Q: The target is an SCP2 domain-containing protein from bacteria: MTAVFPSDEWLKGLEEKLNSDRKYAEIAKDWEGDLVFVIEPEGNLKEQLTFYLDLWHGSCRKVEYKPSLKSYPNPTFILTASYDNITEILSGKMNPMTAMMTSKLKVKGSLGYMMRNVPTVLDFVRVAQEATEEIL

The starting binder is a nanobody, numbered sequentially along its chain: EVQLVESGGGLVQPGGSLRLSCAASGFTLSSYVMSWVRQAPGKGLEWIGRIDESGSTTYNPSLKSLVTISRDNSKNTLYLQMNSLRAEDTATYYCATFQEEPTNYFKAYWGQGTTVTVSS

Predicted complex (target, then binder):
């Protein structure tokens, strides 16, 4: 199921796709770490948006749209980008590695772990792109 | 001061090969994950691949059979070997690294780039 980004339906669709994609399951089989995305207002997004994913060994164990971040005090990574930068990544116009290298995607967490796991990062973004039917 | 200086670019014929170098100073290259990226004229950046501290490499799947990343720790130098070059490989090539700041954020360091032109 694909949906309109951003929405709770999109995030749940992403969870479903991550848990059924055999390529992602293999590529991400050793990944251990949950993510908090912080999307800053820009363009069509008028206020900050956050969402959460618990990624573990090729599966997504939980997602939450607009969580109380007190429920997730120590996420493995916090990923911050403006709305327009996120939409460029989701539309395939900007590679996520490029976004990190130019500070358009800011990452808090173990840089070494993330850079050793670039194949997982790229494949996560591929699945996210496939889960996205339309971008607001 | 961290510096990265790319070299080895130039004019090459289609089907040719070229090895680019990236001399690092101000840090020990083998202690960091190092990347190669390129930017064709009028296009966005394209990530080529990276080599981690252990020497393990990962490549952009679209480029995997065309490039090889290596390093020489005694010269503190990173290399990009490119084979079977085509006009679409015309670009400015950069080496880069990410280094963690004390606040557990990262900062990217870039070289000035070296230009490769593939033309008959």
């Amino acid at each position: 199921m694909t949906a309109v980004f951003p929405s709770d339906e999109w995030l749940k669709g992403l969870e479903e796709k991550l848990n059924s994609d055999r390529k992602y399951a293999e590529i991400a089989k050793d990944w251990e770490g949950d993510l908090v995305f912080v999307i800053e207002p820009e363009g069509n997004l008028k206020e900050q948006l956050t969402f959460y994913l618990d990624l573990w060994h090729g599966s997504c164990r939980k997602v939450e749209y607009k969580p109380s971040l007190k429920s997730y005090p120590n996420p493995t990574f916090i990923l911050t980008a403006s709305y327009d930068n996120i939409t460029e990544i989701l539309s395939g116009k900007m590679n996520p590695m490029t976004a990190m290298m130019t500070s358009k995607l800011k990452v808090k967490g173990s840089l070494g772990y993330m850079m050793r796991n670039v194949p997982t990062v790229l494949d996560f973004v591929r699945v996210a792109q496939e889960a996205t039917e339309e971008i607001l | 001061e961290v510096q990265l200086v790319e070299s080895g670019g130039g004019l090459v014929q289609p089907g040719g090969s070229l090895r680019l170098s990236c001399a690092a100073s101000g840090f020990t290259l083998s202690s960091y994950v190092m990347s190669w990226v390129r930017q064709a004229p009028g296009k966005g950046l394209e990530w080529i691949g990276r080599i981690d501290e252990s020497g393990s490499t990962t490549y952009n799947p679209s480029l995997k059979s065309l490039v090889t990343i290596s390093r020489d720790n005694s010269k503190n130098t990173l290399y990009l070997q490119m084979n079977s070059l085509r006009a679409e490989d015309t670009a400015t090539y950069y080496c880069a690294t990410f280094q963690e700041e004390p606040t557990n954020y990262f900062k990217a360091y870039w070289g000035q780039g070296t230009t490769v032109t593939v033309s008959s």

A: All structures and outcomes here are computed predictions, not measurements.

Q: What happens in the first round with T58→S + Y105→K, in CDR2 and CDR3?

A: The pair is predicted to be damaging. In the parent, T58 rests against target P119 and Y105 against target strand residues V107 and K108. The variant cannot be placed reliably, and neither mutation can be blamed alone.

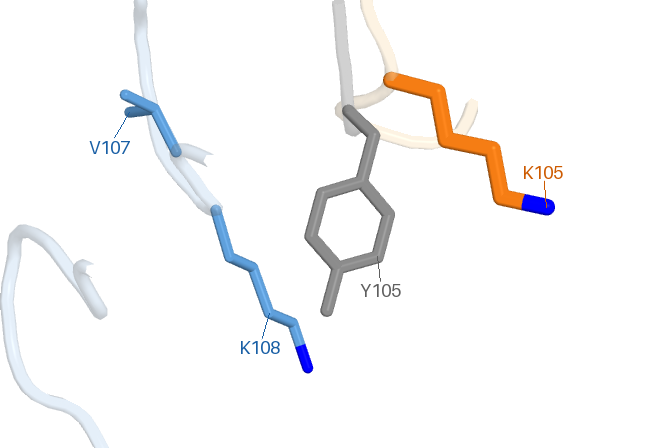
Y105→K beside target V107 and K108, with the old side chain gray, the new one orange and target residues blue. Each close-up shows one of several predicted models, with close polar atoms joined by dashes; the text follows the consensus of the predictions, so the two can differ.

Q: What about F106→E in CDR3?

A: This is also predicted to be damaging. F106 lies against target M100, V107 and L111. No dependable pose emerges for glutamate, whose charge probably suits this nonpolar patch poorly.

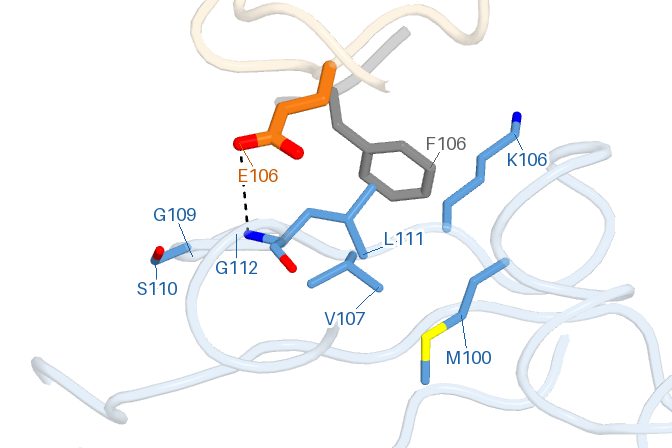
F106→E near target M100, V107 and L111.

Q: And F106→L?

A: The prediction is again damaging, with no trustworthy placement. Leucine keeps the hydrophobic character, so the same patch may need phenylalanine's size or flat ring.

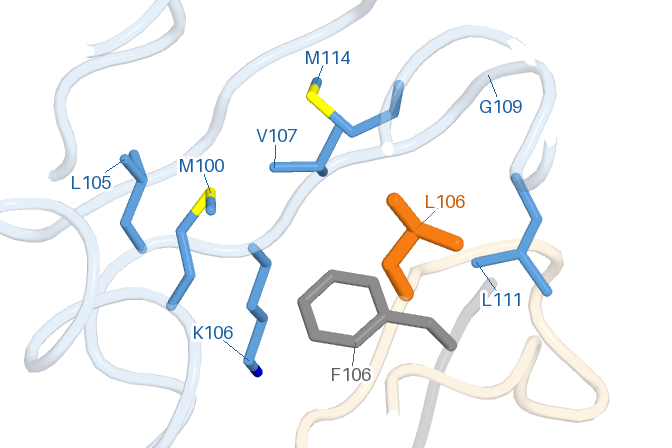
F106→L near target M100, V107 and L111.

Q: How does F98→I in CDR3 fare?

A: It is predicted to be damaging, so the starting design remains the parent. F98 touches target helix residues M100, M101, L111 and M115. The variant's pose is uncertain, but a smaller, branched side chain may fail to span them.

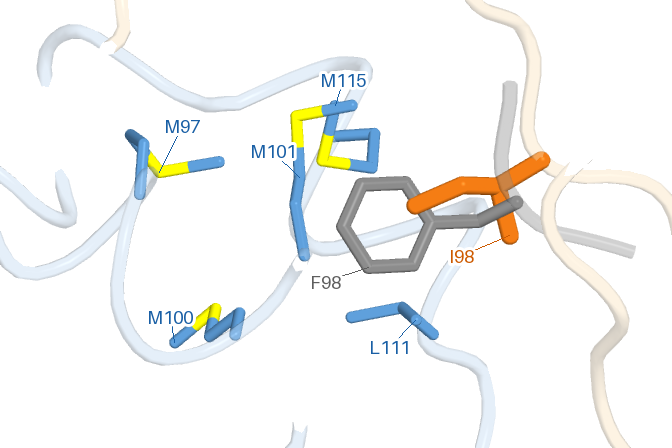
F98→I among target M100, M101, L111 and M115.

Q: What comes of R50→W + T103→D, in CDR2 and CDR3?

A: The pair is predicted to be advantageous and is carried forward. R50 hydrogen-bonds to the backbone of target M115 and R116, whereas W50 nestles among target M97, M100, M101, L111 and M115, plausible partners for an aromatic ring. Binder position 103 only grazes target K108 either way. Binder D52 gains a salt bridge to target R116, and T58 trades target P119 for a hydrogen bond to the M115 backbone. Neither mutation earns the credit alone.

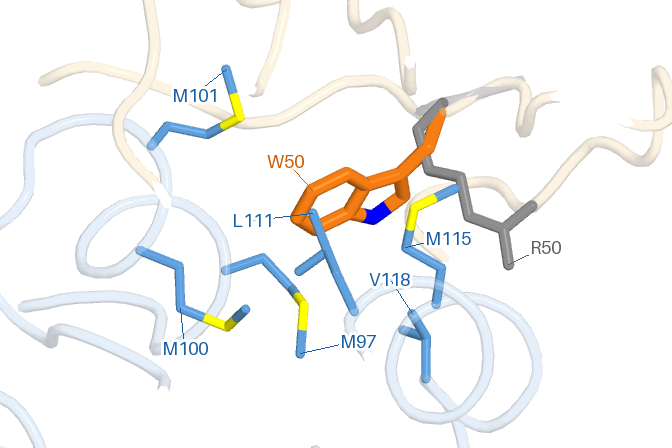
R50→W among target M97, M101 and M115, with the old binder laid onto the new pose.

Q: What does N104→T + Y105→K do in CDR3?

A: It is predicted to be severely damaging. The parent's N104 meets target K108, while Y105 hydrogen-bonds to target T80 and covers K106 through K108. The variant has no reliable pose; losing the tyrosine may matter, though its effect is not isolated.

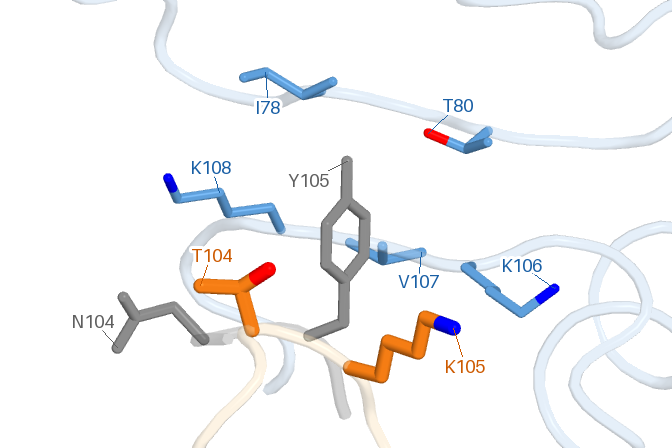
N104→T + Y105→K near target T80, K106, V107 and K108.

Q: And W50→Y + F98→D?

A: Predictions mark this as very damaging. Both original rings contact target M101 and L111, and the variant cannot be positioned with confidence. Shrinking one ring and replacing the other with a charge probably suits this oily surface badly.

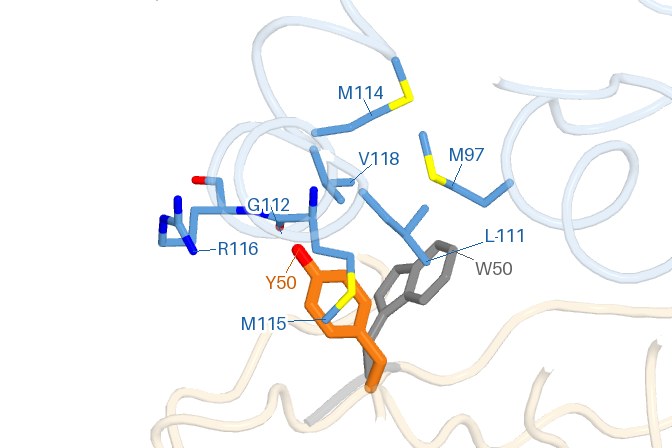
W50→Y near target M97, L111 and M115, with the variant laid onto the parent's pose.

Q: How about D103→G?

A: The mutation is predicted to be damaging. Either residue merely brushes target K108, but binder Y105 loses its hydrogen bond to target T80 and its contact with V107. Aspartate may help indirectly by shaping the loop.

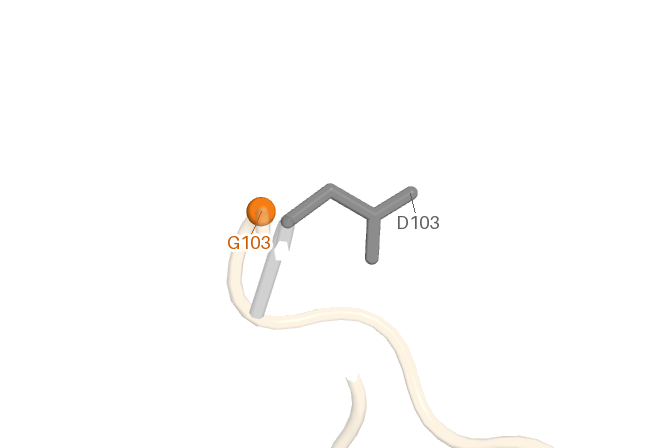
D103→G, with no target residue close enough to draw.

Q: What about I51→M in CDR2?

A: It is predicted to be tolerated, essentially neutral, and the parent keeps I51. Isoleucine only skims target M115 and methionine makes no lasting contact, so little seems at stake.

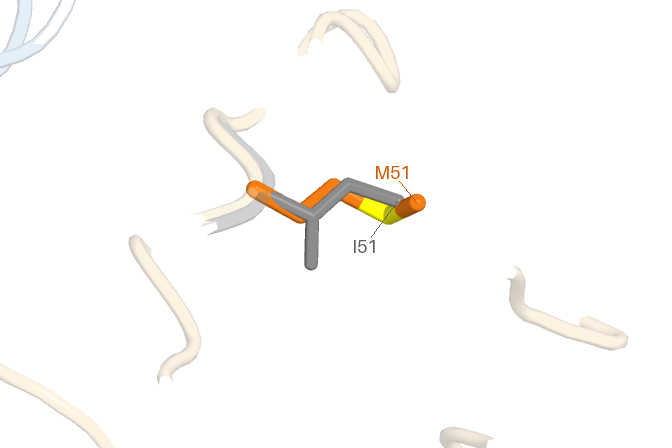
I51→M, with no target residue close enough to draw.

Q: What does N104→G do?

A: This one is predicted to be advantageous and joins the parent. Asparagine's packing against target K108 gives way to faint contact with V107 and K108, and binder L45 loses a backbone hydrogen bond to target T98. These contacts do not explain the gain; glycine might ease a turn in CDR3.

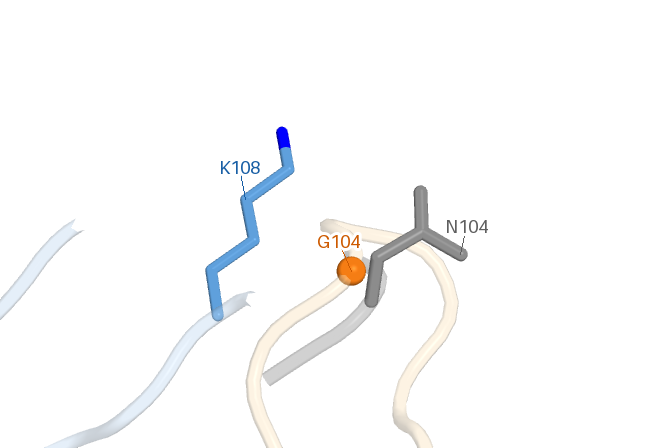
N104→G beside target K108.

Q: How does CDR1 take V33→P + S35→N?

A: The pair is predicted to be highly damaging. Position 33 still meets target L111 and M115, and position 35 target M101. Binder F106 gains target V107, but W47 loses target M101, W50 loses target M100, and D103 loses a backbone hydrogen bond to target K108. The harm may therefore be indirect.

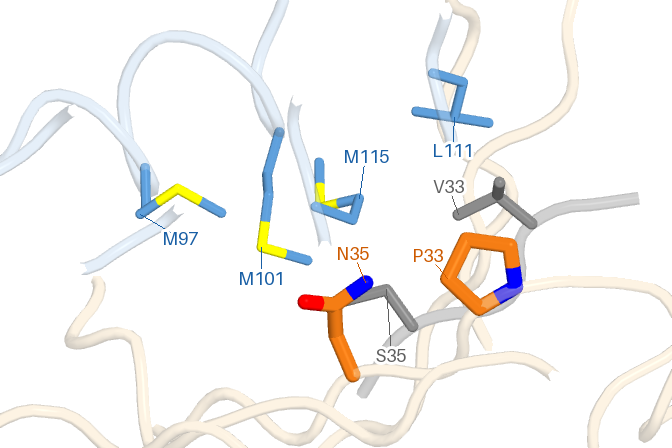
V33→P + S35→N near target M101, L111 and M115.

Q: And T58→L + A108→F, in CDR2 and CDR3?

A: Together they are predicted to be strongly damaging. L58 touches target R116, giving up threonine's contact with V118 and hydrogen bond to the M115 backbone. F108 reaches target M100 as well as M101. Binder L45 and W50 gain hydrogen bonds, but V33, S35 and W50 lose packing, suggesting that the added bulk disturbs the fit.

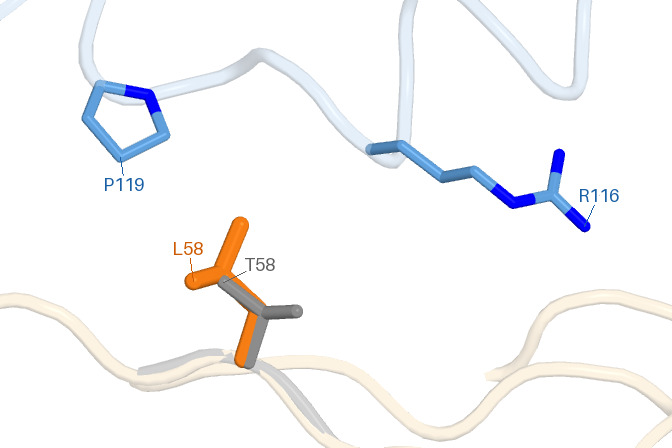
T58→L near target R116 and P119, with the old binder laid onto the new pose.

Q: What about T58→D + Y105→D?

A: This too is predicted to be very damaging, leaving no credible pose. The parent's T58 bonds to the target M115 backbone, and Y105 lies across target I78, T80 and K106 through K108. Short, charged aspartates probably cannot reproduce this combination.

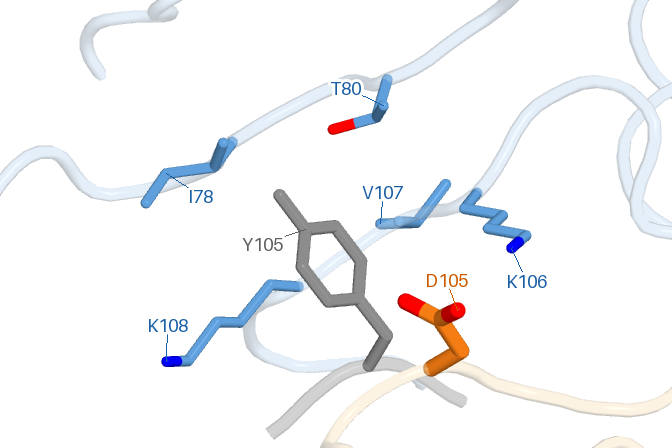
Y105→D near target I78, T80 and K106 through K108.

Q: What happens with W50→R + Q99→M, in CDR2 and CDR3?

A: The combination is predicted to be advantageous and becomes the parent. The restored R50 exchanges tryptophan's hydrophobic contacts for packing and a backbone hydrogen bond at target R116. M99 lightly touches target L111, where Q99 has no stable contact. The pose shifts: framework L45 gains backbone hydrogen bonds to target N95 and T98 and contact with M97, while binder V33, S35 and W47 lose some packing. The new seating may explain the gain, but neither mutation is isolated.

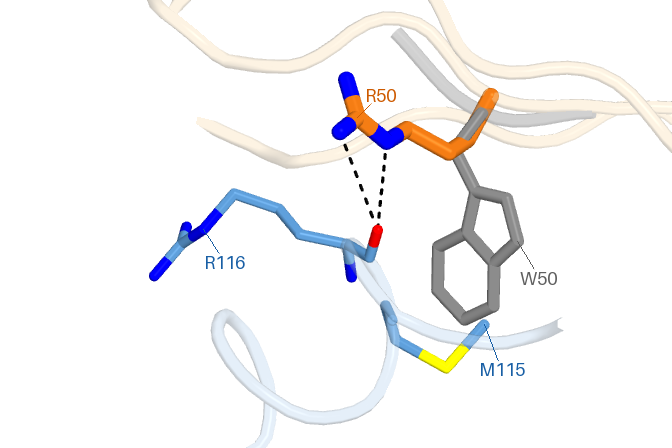
W50→R beside target M115 and R116, with the old binder laid onto the new pose.

Q: How does V33→T + M99→L fare?

A: It is predicted to be damaging. Valine's packing against target M115 becomes glancing contact with G112, M115 and R116, and L99 loses the light touch on target L111. Threonine may be too polar here, though either mutation could be responsible.

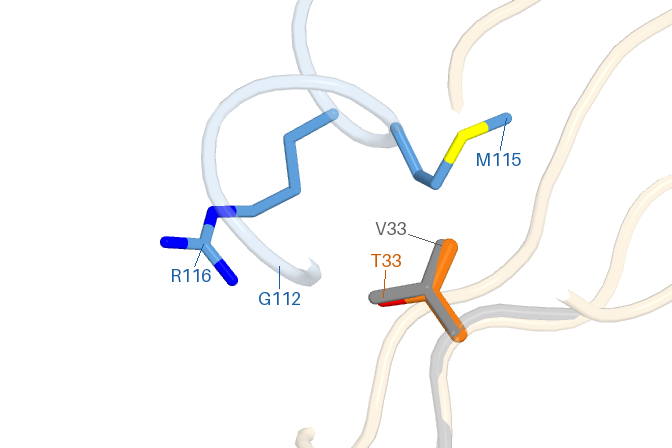
V33→T near target G112, M115 and R116.

Q: What about A96→H in CDR3?

A: The predicted effect is severely damaging. Histidine presses against target M101, which alanine hardly reaches, and binder L45 loses its backbone hydrogen bond to target T98. The larger, polar ring may crowd the interface.

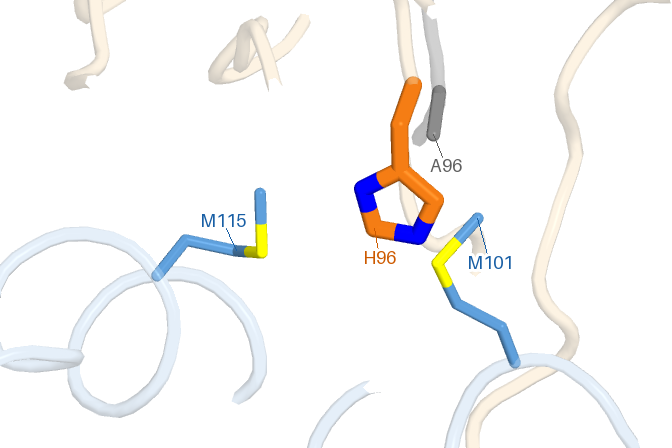
A96→H near target M101 and M115.

Q: And S35→F in CDR1?

A: It is predicted to be damaging. Serine has no persistent contact, whereas phenylalanine reaches target M97, M101 and M115. Binder W47, T58 and F106 also gain contacts, but L45 loses its hydrogen bond to target N95 and its packing with M97 and M101. That framework seating may matter more than the added contacts.

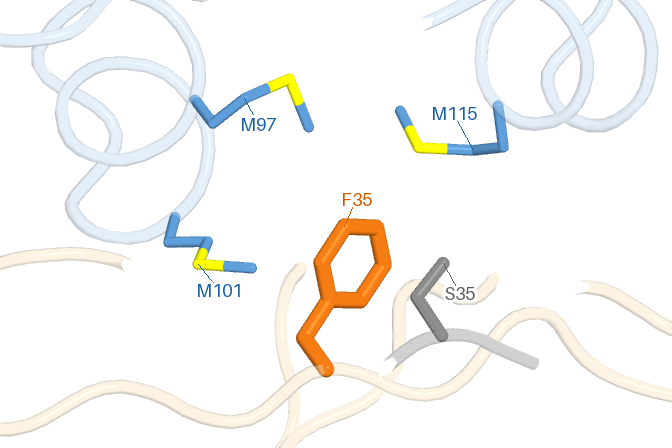
S35→F among target M97, M101 and M115.

Q: Which design ranks best overall?

A: The parent from round fourteen: EVQLVESGGGLVQPGGSLRLSCAASGFTLSSYVMSWVRQAPGKGLEWIGRIDESGSTTYNPSLKSLVTISRDNSKNTLYLQMNSLRAEDTATYYCATFMEEPDGYFKAYWGQGTTVTVSS

It differs from the start by Q99→M + T103→D + N104→G and is predicted to bind far better, with moderate confidence in the modelled interface.

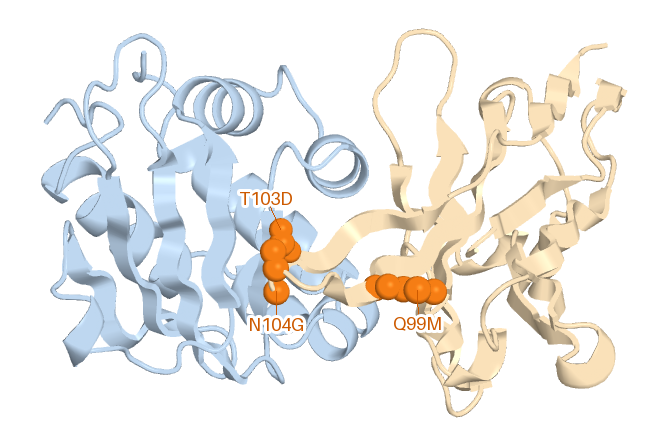
The whole final complex, with the target pale blue, the binder pale orange and side chains that differ from the start as orange spheres.

Q: What does this target want from a binder?

A: The predictions favor hydrophobic cover for its methionine-rich helical surface. Binder F98 spans target M100, M101, L111 and M115, supported by V33, V37, W47, A108 and W110. Binder Y105 lies along the target's K106 to K108 strand, while F106 touches target L111 and pairs backbones with V107. Phenylalanine outranks the aliphatic alternatives tried at both 98 and 106.

Polar contacts complete the favored fit: binder R50, D52 and E53 gather around target R116, with E53 forming a salt bridge, and the L45 backbone bonds to target N95 and T98. In CDR3, D103 and G104 are favored despite little direct contact, perhaps for loop shape.

The predictions argue against charge at binder position 106 and bulk at 35 or 96. Charge at 98 or 105, replacing V33 or T58, and enlarging A108 also look unfavorable, though that evidence comes only from paired mutations.